The target is an anthranilate phosphoribosyltransferase from Anaerolineae, possibly just one domain of the protein. Its site is mostly helical, with a hydrophobic stretch from Leu72 to Met84, a neighboring surface bearing Glu58, Ile62 and Phe66, and a patch where His11 lies near a short strand.

Target sequence: MTTSVNPTKLHQELLAAGLPVVSVASDGRVDYSRDLTTTEQITAAAVIAAHNTSQSTEEARIAAYFDSGISLQDLVFALWYKIMQGDATNADAIQASMDSINTTIH

The binder is a 73-residue miniprotein with three helices. The first two cover the target's hydrophobic stretch, while the third runs from the His11 patch toward the target's Lys82.

Starting binder sequence: SKKKILLAKIIREFRILDYGLDEDEPLSIEEIFELFKIVLKNPNYKKSKRKYPPGSSRYQQVTRRAAELLASV

A model of the two together, with the target as the first chain:
């Protein structure tokens, strides 16, 4: 049993194995869209056991956005104002913050 | 418009994640935008307990899609 999990990476690993994954929790609990067959349960256990927790650059950046206080709500509101109302004020501020974070994470 | 379609999809996921919208609710793009205007007026009203919190892969994937769209527009 690993002491940590990379939820987004494990999600993709389980999908690549043909499993009907909906979400992976931060503690490694996996939600599926249906009950798994016995064969699928065996496959899932093998994928979980082989899971490598290393983060991609993109995953590390998303985590850093949350750590800095940029929320999904902030992104959605900024997108609405920019796309639907032509007001880029919030979008530009968030993009500047994300650009700054991205320079520190490769 | 491709940008508006992508935004509607992200807003729908946002409402599922933070406001408890039923995943099976059949909503048009127009309905999604009208419901979102309610959230804009009072973003804390009727927030639900998150089944998929920010540490989960589903929340992270929607956040990624939103950030990617922001960078592209």
């Amino acid at each position: 049993m690993t002491t940590s999990v990379n939820p987004t990476k494990l999600h993709q690993e389980l999908l690549a194995a043909g499993l009907p994954v909906v979400s992976v929790a931060s503690d490694g609990r996996v939600d599926y869209s249906r009950d798994l067959t016995t064969t699928e349960q065996i496959t899932a256990a093998a994928v979980i056991a082989a899971h490598n927790t290393s983060q991609s650059t993109e995953e590390a950046r998303i985590a850093a956005y949350f750590d800095s206080g940029i929320s999904l709500q902030d992104l959605v509101f900024a997108l609405w104002y920019k796309i639907m109302q032509g007001d880029a004020t919030n979008a530009d501020a968030i993009q500047a913050s994300m650009d700054s974070i991205n320079t520190t994470i490769h | 418009s491709k940008k508006k379609i992508l935004l509607a999809k992200i807003i729908r996921e946002f409402r599922i994640l933070d406001y408890g919208l039923d995943e099976d609710e059949p909503l048009s793009i127009e309905e999604i935008f009208e419901l979102f205007k309610i959230v804009l007026k009072n973003p804390n009203y009727k927030k639900s307990k998150r089944k998929y919190p920010p540490g989960s892969s589903r929340y992270q994937q929607v956040t990624r899609r939103a950030a990617e769209l922001l960078a592209s527009v």

All structures and effects described here come from calculation, and none has been measured in an experiment. Every edit is to the binder, and each mutant is built on and compared with the current lead, initially the starting design.

Arg64→Ala + Ala71→Ser, in the third helix, is predicted to be harmless but brings no gain. Alanine still touches the target's Ile62 but gives up the salt bridge to Glu58, while Ser71 turns a faint contact with the target's Gln95 into a hydrogen bond. Loss and gain may cancel, or both may matter little.

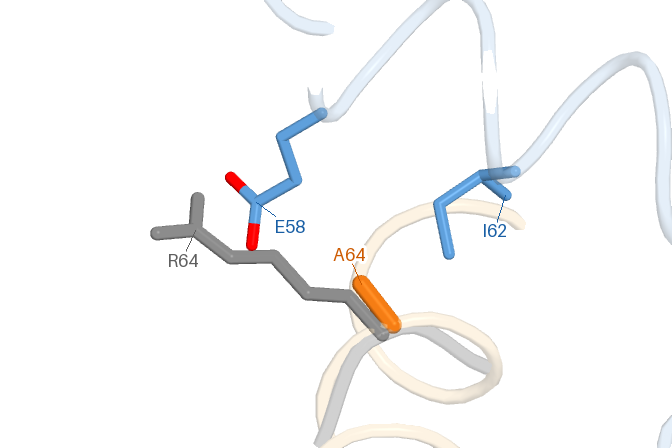
Arg64→Ala beside the target's Glu58 and Ile62, with the old side chain gray, the new one orange and target residues blue, as in all the close-ups. The close-ups each come from a single predicted structure, whose polar contacts are dashed; a bond that most other predictions lack is treated as absent in the text.

Arg64→Lys alone has essentially no predicted effect. Lysine also offers a positive charge on a long aliphatic stem, and it preserves both the salt bridge to the target's Glu58 and the contact with Ile62. The starting design remains the current lead.

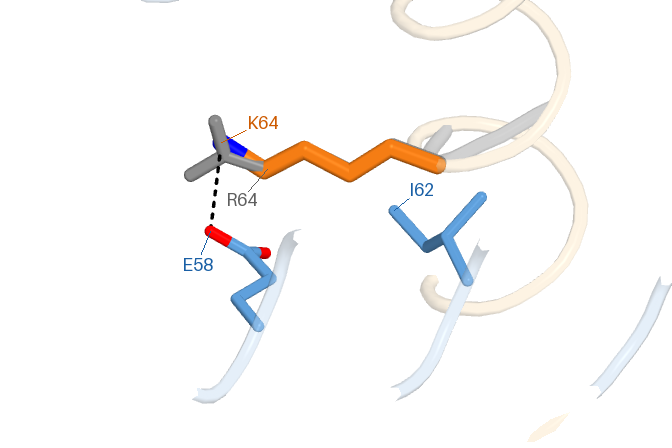
Arg64→Lys with the target's Glu58 and Ile62.

Tyr59→Phe + Thr63→Lys is strongly disfavored by the calculation. In the current lead, both of these third-helix residues rest against the target's Phe66, and Tyr59 also meets Leu72. The mutant cannot be placed reliably on the target, so its contacts are unknown. A charged lysine may be unwelcome on this nonpolar surface, although the loss of the tyrosine hydroxyl could also contribute.

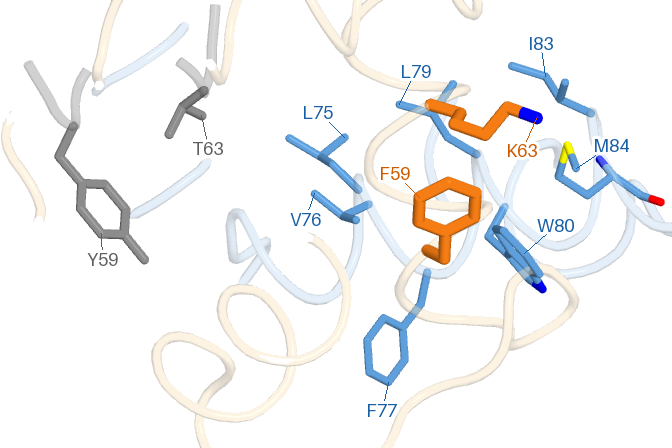
The Tyr59→Phe + Thr63→Lys mutant laid onto the earlier design's pose, with the target's Leu75, Val76, Phe77, Leu79, Trp80, Ile83 and Met84.

Ala67→Val, midway along the third helix, is expected to enhance affinity. Alanine only grazes the target's Tyr65, Leu75 and Met98, whereas valine sits firmly against them. Its added methyl groups probably fill a small hydrophobic gap without crowding it. This mutant becomes the current lead.

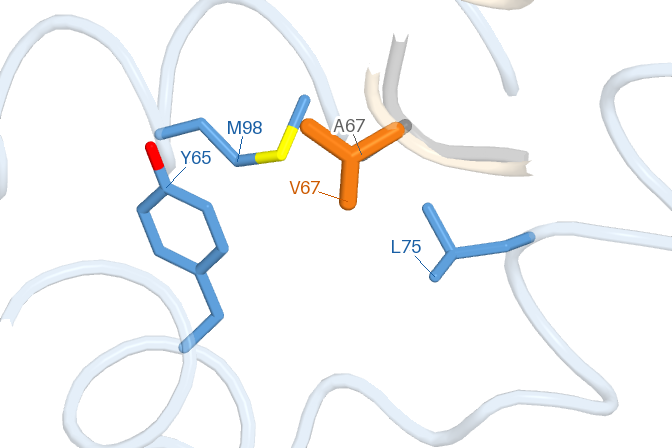
Ala67→Val among the target's Tyr65, Leu75 and Met98.

For Lys3→Phe + Val73→Phe, at opposite ends of the binder, the predicted effect is negligible. Phe3 makes fuller contact with the target's Ile83 than lysine does. Phe73 reproduces what valine provides, a backbone hydrogen bond to the target's Lys82 and contact with Lys82 and Ile83. The extra aromatic surface earns nothing evident and is not kept.

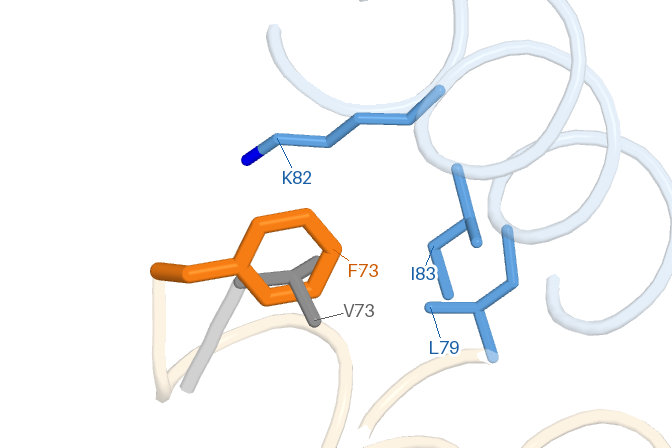
Val73→Phe near the target's Leu79, Lys82 and Ile83.

The calculation is indifferent to Phe33→Tyr in the second helix. Either ring lies against the target's Trp80 and Met84, which suggests that the ring does the work and the hydroxyl is merely accommodated.

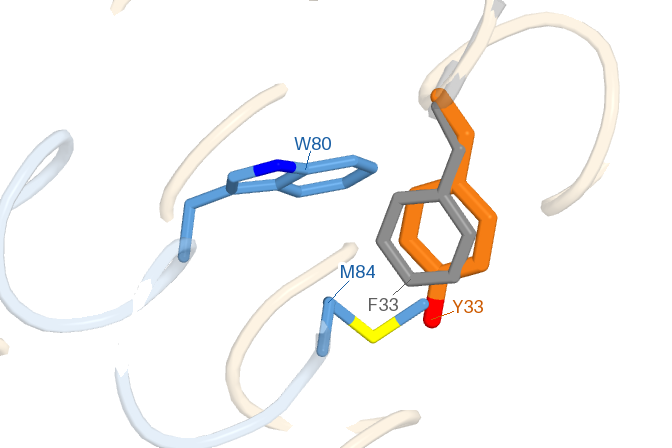
Phe33→Tyr against the target's Trp80 and Met84.

Tyr19→Phe + Leu40→Trp is predicted to be neutral. In the first helix, residue 19 loses a marginal contact with the target's Gln73. In the second, Leu40 reaches the target's Phe77, Trp80 and Tyr81, but tryptophan retains only Phe77, and the binder's Val39 and Pro43 lose touch with that ring. A new hydrogen bond from the binder's Gln61 to the target's His11 may compensate, though the contacts do not clearly explain the even result.

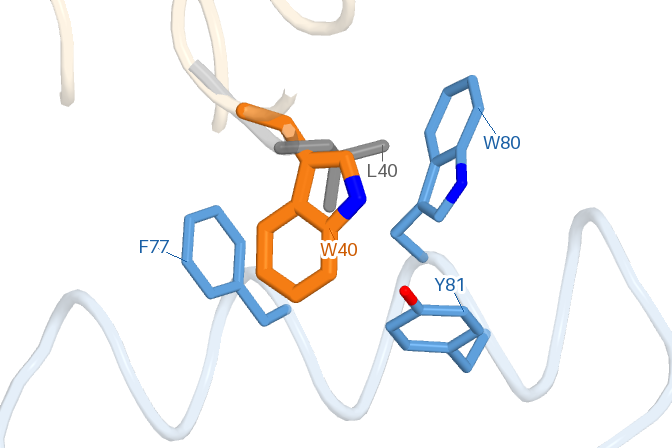
Leu40→Trp with the target's Phe77, Trp80 and Tyr81.

Pro54→Arg, in the loop before the third helix, leaves predicted affinity about where it was. Proline leans on the target's Phe66, while arginine only brushes Phe66 and Ser71 and finds no charged partner. The binder's Thr63 meanwhile gains contact with the target's Ile62. The proline contact appears dispensable.

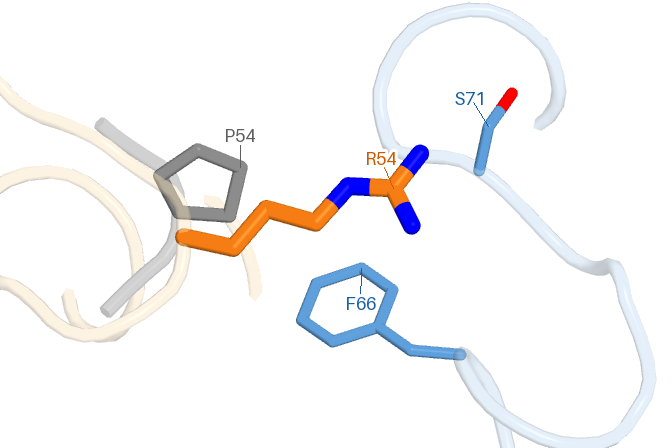
Pro54→Arg near the target's Phe66 and Ser71.

Lys4→Val, near the start of the first helix, is neither favored nor disfavored by the calculation. Valine touches the target's Met84 as lysine does, so a little aliphatic surface seems sufficient here. The binder's Ile11 slips away from the target's Trp80 at no apparent cost. The current lead still carries Ala67→Val alone.

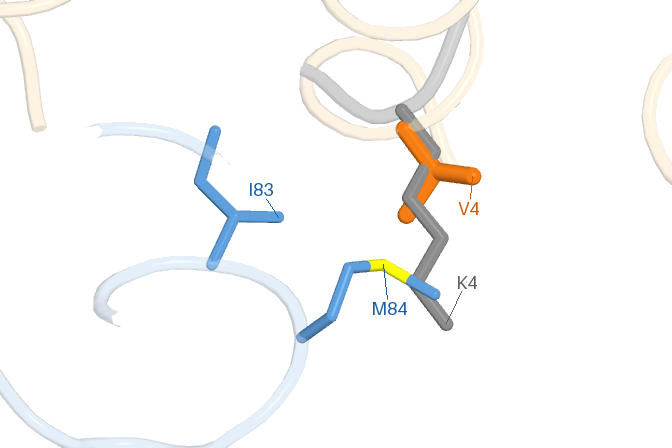
Lys4→Val beside the target's Ile83 and Met84.

Tyr52→Arg + Thr63→Trp is predicted to be harmful. Tryptophan replaces the light contacts of threonine with broad ones, spanning the target's Ile62, Tyr65, Phe66 and Ile70 through Leu72, as well as Leu75. However, Arg52 abandons the loop tyrosine's hold on the target's Val22 and Ser23. The binder's Arg58 also loses its backbone hydrogen bond to that serine, and its Ser57 loses side-chain contact with the target's Val24. A loosened grip on the strand may outweigh the new surface, and either edit could be the cause.

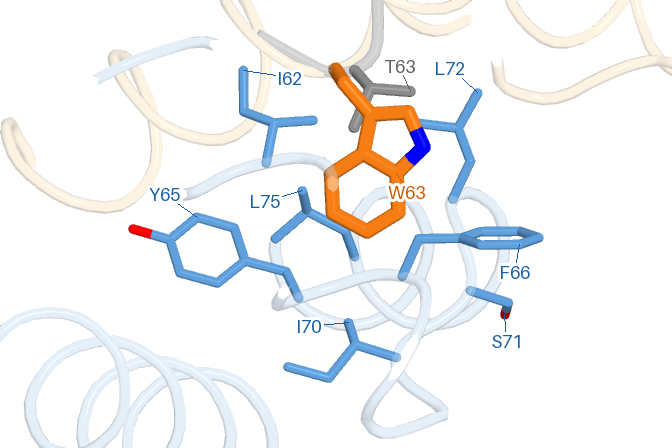
Thr63→Trp among the target's Ile62, Tyr65, Phe66, Ile70, Ser71, Leu72 and Leu75.

For Glu68→Arg, in the third helix, the predicted effect is positive. Glutamate places a negative charge close to the target's Glu58, and arginine forms a salt bridge with it instead. Exchanging repulsion for attraction is the likely reason for the gain, perhaps aided by a new contact between the binder's Leu70 and the target's Met98. The edit joins Val67 in the current lead.

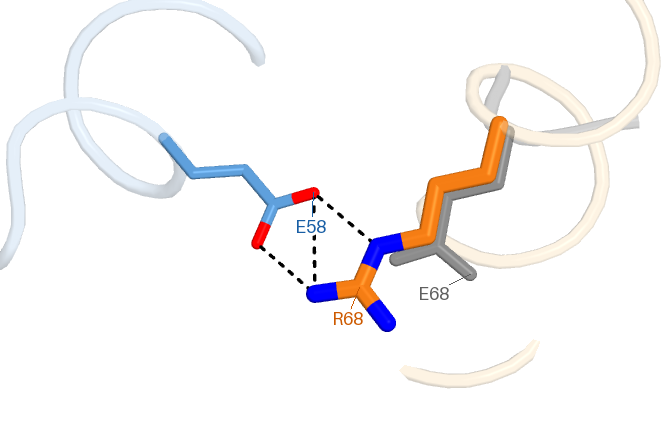
Glu68→Arg facing the target's Glu58.

Gln60→Leu + Gln61→Leu, early in the third helix, is predicted to be helpful. Residue 60 surrenders a hydrogen bond to the target's Thr8 and only skims Thr8, Ile62 and Phe66. Leu61, however, settles against the target's Thr8 and His11, which glutamine hardly reaches. Even polar residues offer nonpolar surface, here a methyl group and a ring, and covering it may be worth more than an exposed hydrogen bond. The contributions of the two leucines cannot be separated, and both enter the current lead.

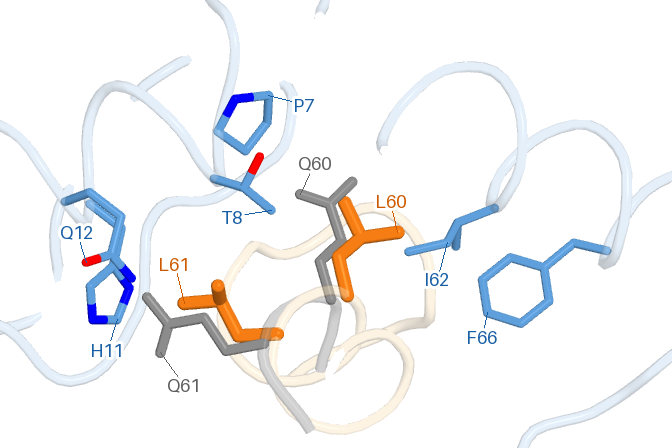
Gln60→Leu + Gln61→Leu with the target's Pro7, Thr8, His11, Gln12, Ile62 and Phe66.

Leu17→Ala + Phe33→Asp is expected to reduce affinity sharply. In the first helix, residue 17 loses only a slight contact with the target's Leu72. Asp33 leaves the target's Met84 and scarcely meets Trp80. The binder's Lys37 and Leu40 also lose the target's Trp80, and Leu40 its contact with Tyr81. Since tyrosine is tolerated at 33, replacing a ring with a small charged group on a hydrophobic surface is the likelier cause, although shortening Leu17 could also weaken the binder's fold.

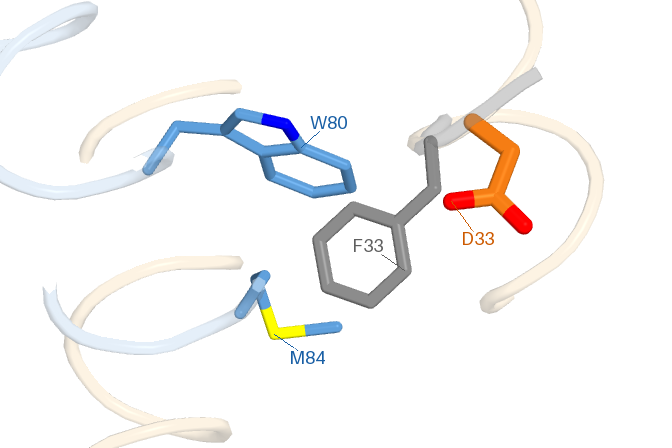
Phe33→Asp beside the target's Trp80 and Met84.

Arg58→Asn + Val73→Pro is disfavored by the calculation. At the start of the third helix, asparagine still hydrogen-bonds to the target's Ser23 but lacks arginine's reach to Val22. Terminal Pro73 loses the contacts with the target's Lys82 and Ile83, including the backbone hydrogen bond, although the binder's Leu70 now makes such a bond to that lysine. Reduced contact at both ends of the helix plausibly explains the decline.

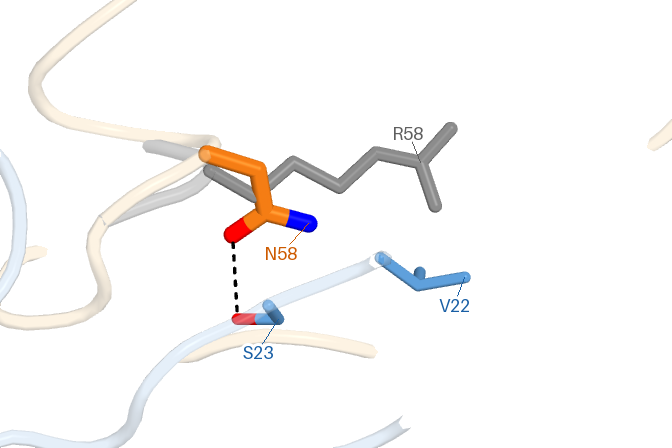
Arg58→Asn against the target's Val22 and Ser23.

The predicted effect of Val67→Trp + Val73→Gln is negative. Tryptophan keeps valine's partners and adds the target's Ile62, Ile70 and Ile94, but the binder's Tyr59 and Thr63 come away from the target's Phe66, and Thr63 from Ile62. A gap that suits valine may admit an indole only by shifting the helix. Gln73 still touches the target's Lys82 but loses both the backbone hydrogen bond and the contact with Ile83, so either edit may be responsible.

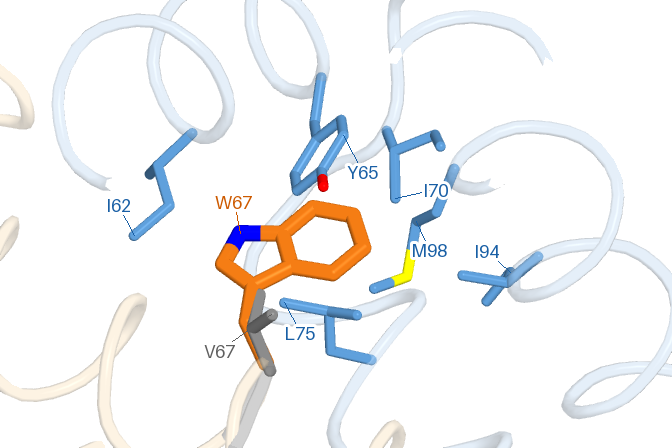
Val67→Trp among the target's Ile62, Tyr65, Ile70, Leu75, Ile94 and Met98.

Leu69→Phe, late in the third helix, is predicted to be harmless, with no advantage. Both side chains lie against the target's Leu79 and Ile83, while the binder's Thr63 and Val73 lose contact with the target's Ile62 and Ile83, respectively. Leucine seems to cover this surface adequately and is retained.

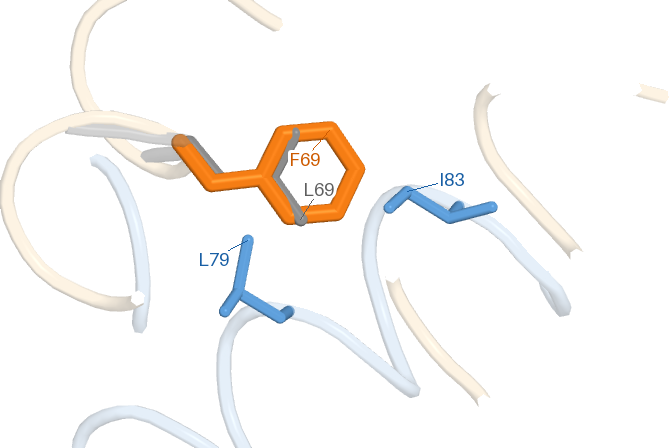
Leu69→Phe against the target's Leu79 and Ile83.

The best design overall therefore carries Gln60→Leu + Gln61→Leu + Ala67→Val + Glu68→Arg. The calculation favors it by a wide margin over the starting design and models its interface with confidence.

Final binder sequence: SKKKILLAKIIREFRILDYGLDEDEPLSIEEIFELFKIVLKNPNYKKSKRKYPPGSSRYLLVTRRAVRLLASV

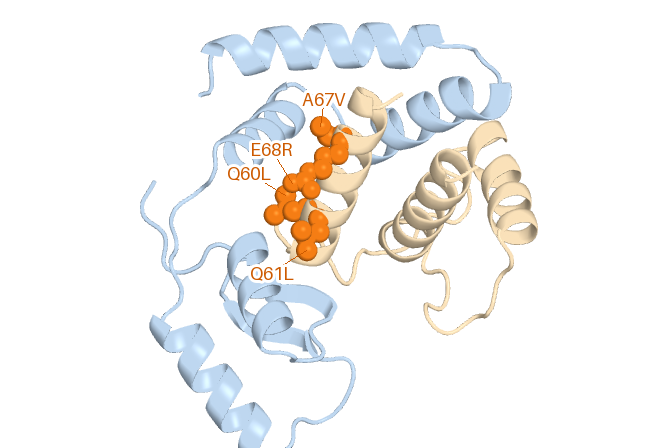
The whole final complex, with the target pale blue, the binder pale orange and the side chains that differ from the start as orange spheres.

The predictions favor a binder that covers the target's hydrophobic stretch, from Leu72 to Met84, with aliphatic and aromatic side chains. In the model, binder residues Leu7, Phe14, Phe33, Phe36 and Leu40 carry much of this surface, with Leu69 and Leu70 completing it. Position 33 accepts either phenylalanine or tyrosine. Along the third helix, the predictions favor a compact hydrophobic residue at 67 against the target's Tyr65, Leu75 and Met98, a positive charge at 68 opposite its Glu58, and the leucine pair at 60 and 61 near its Thr8 and His11. They also support preserving the hold of binder residues Tyr52, Ser57 and Arg58 on the target's strand, Tyr59 and Thr63 against its Phe66, and a nonpolar residue at 73 that can keep the backbone hydrogen bond to its Lys82.

The predictions argue against an acid near the target's Glu58. Less certainly, since these edits come only in pairs, they disfavor aspartate at binder position 33, lysine or tryptophan at 63, tryptophan at 67, and proline or glutamine at 73. On this target, added bulk appears useful where it fills a gap and leaves the neighboring contacts in place.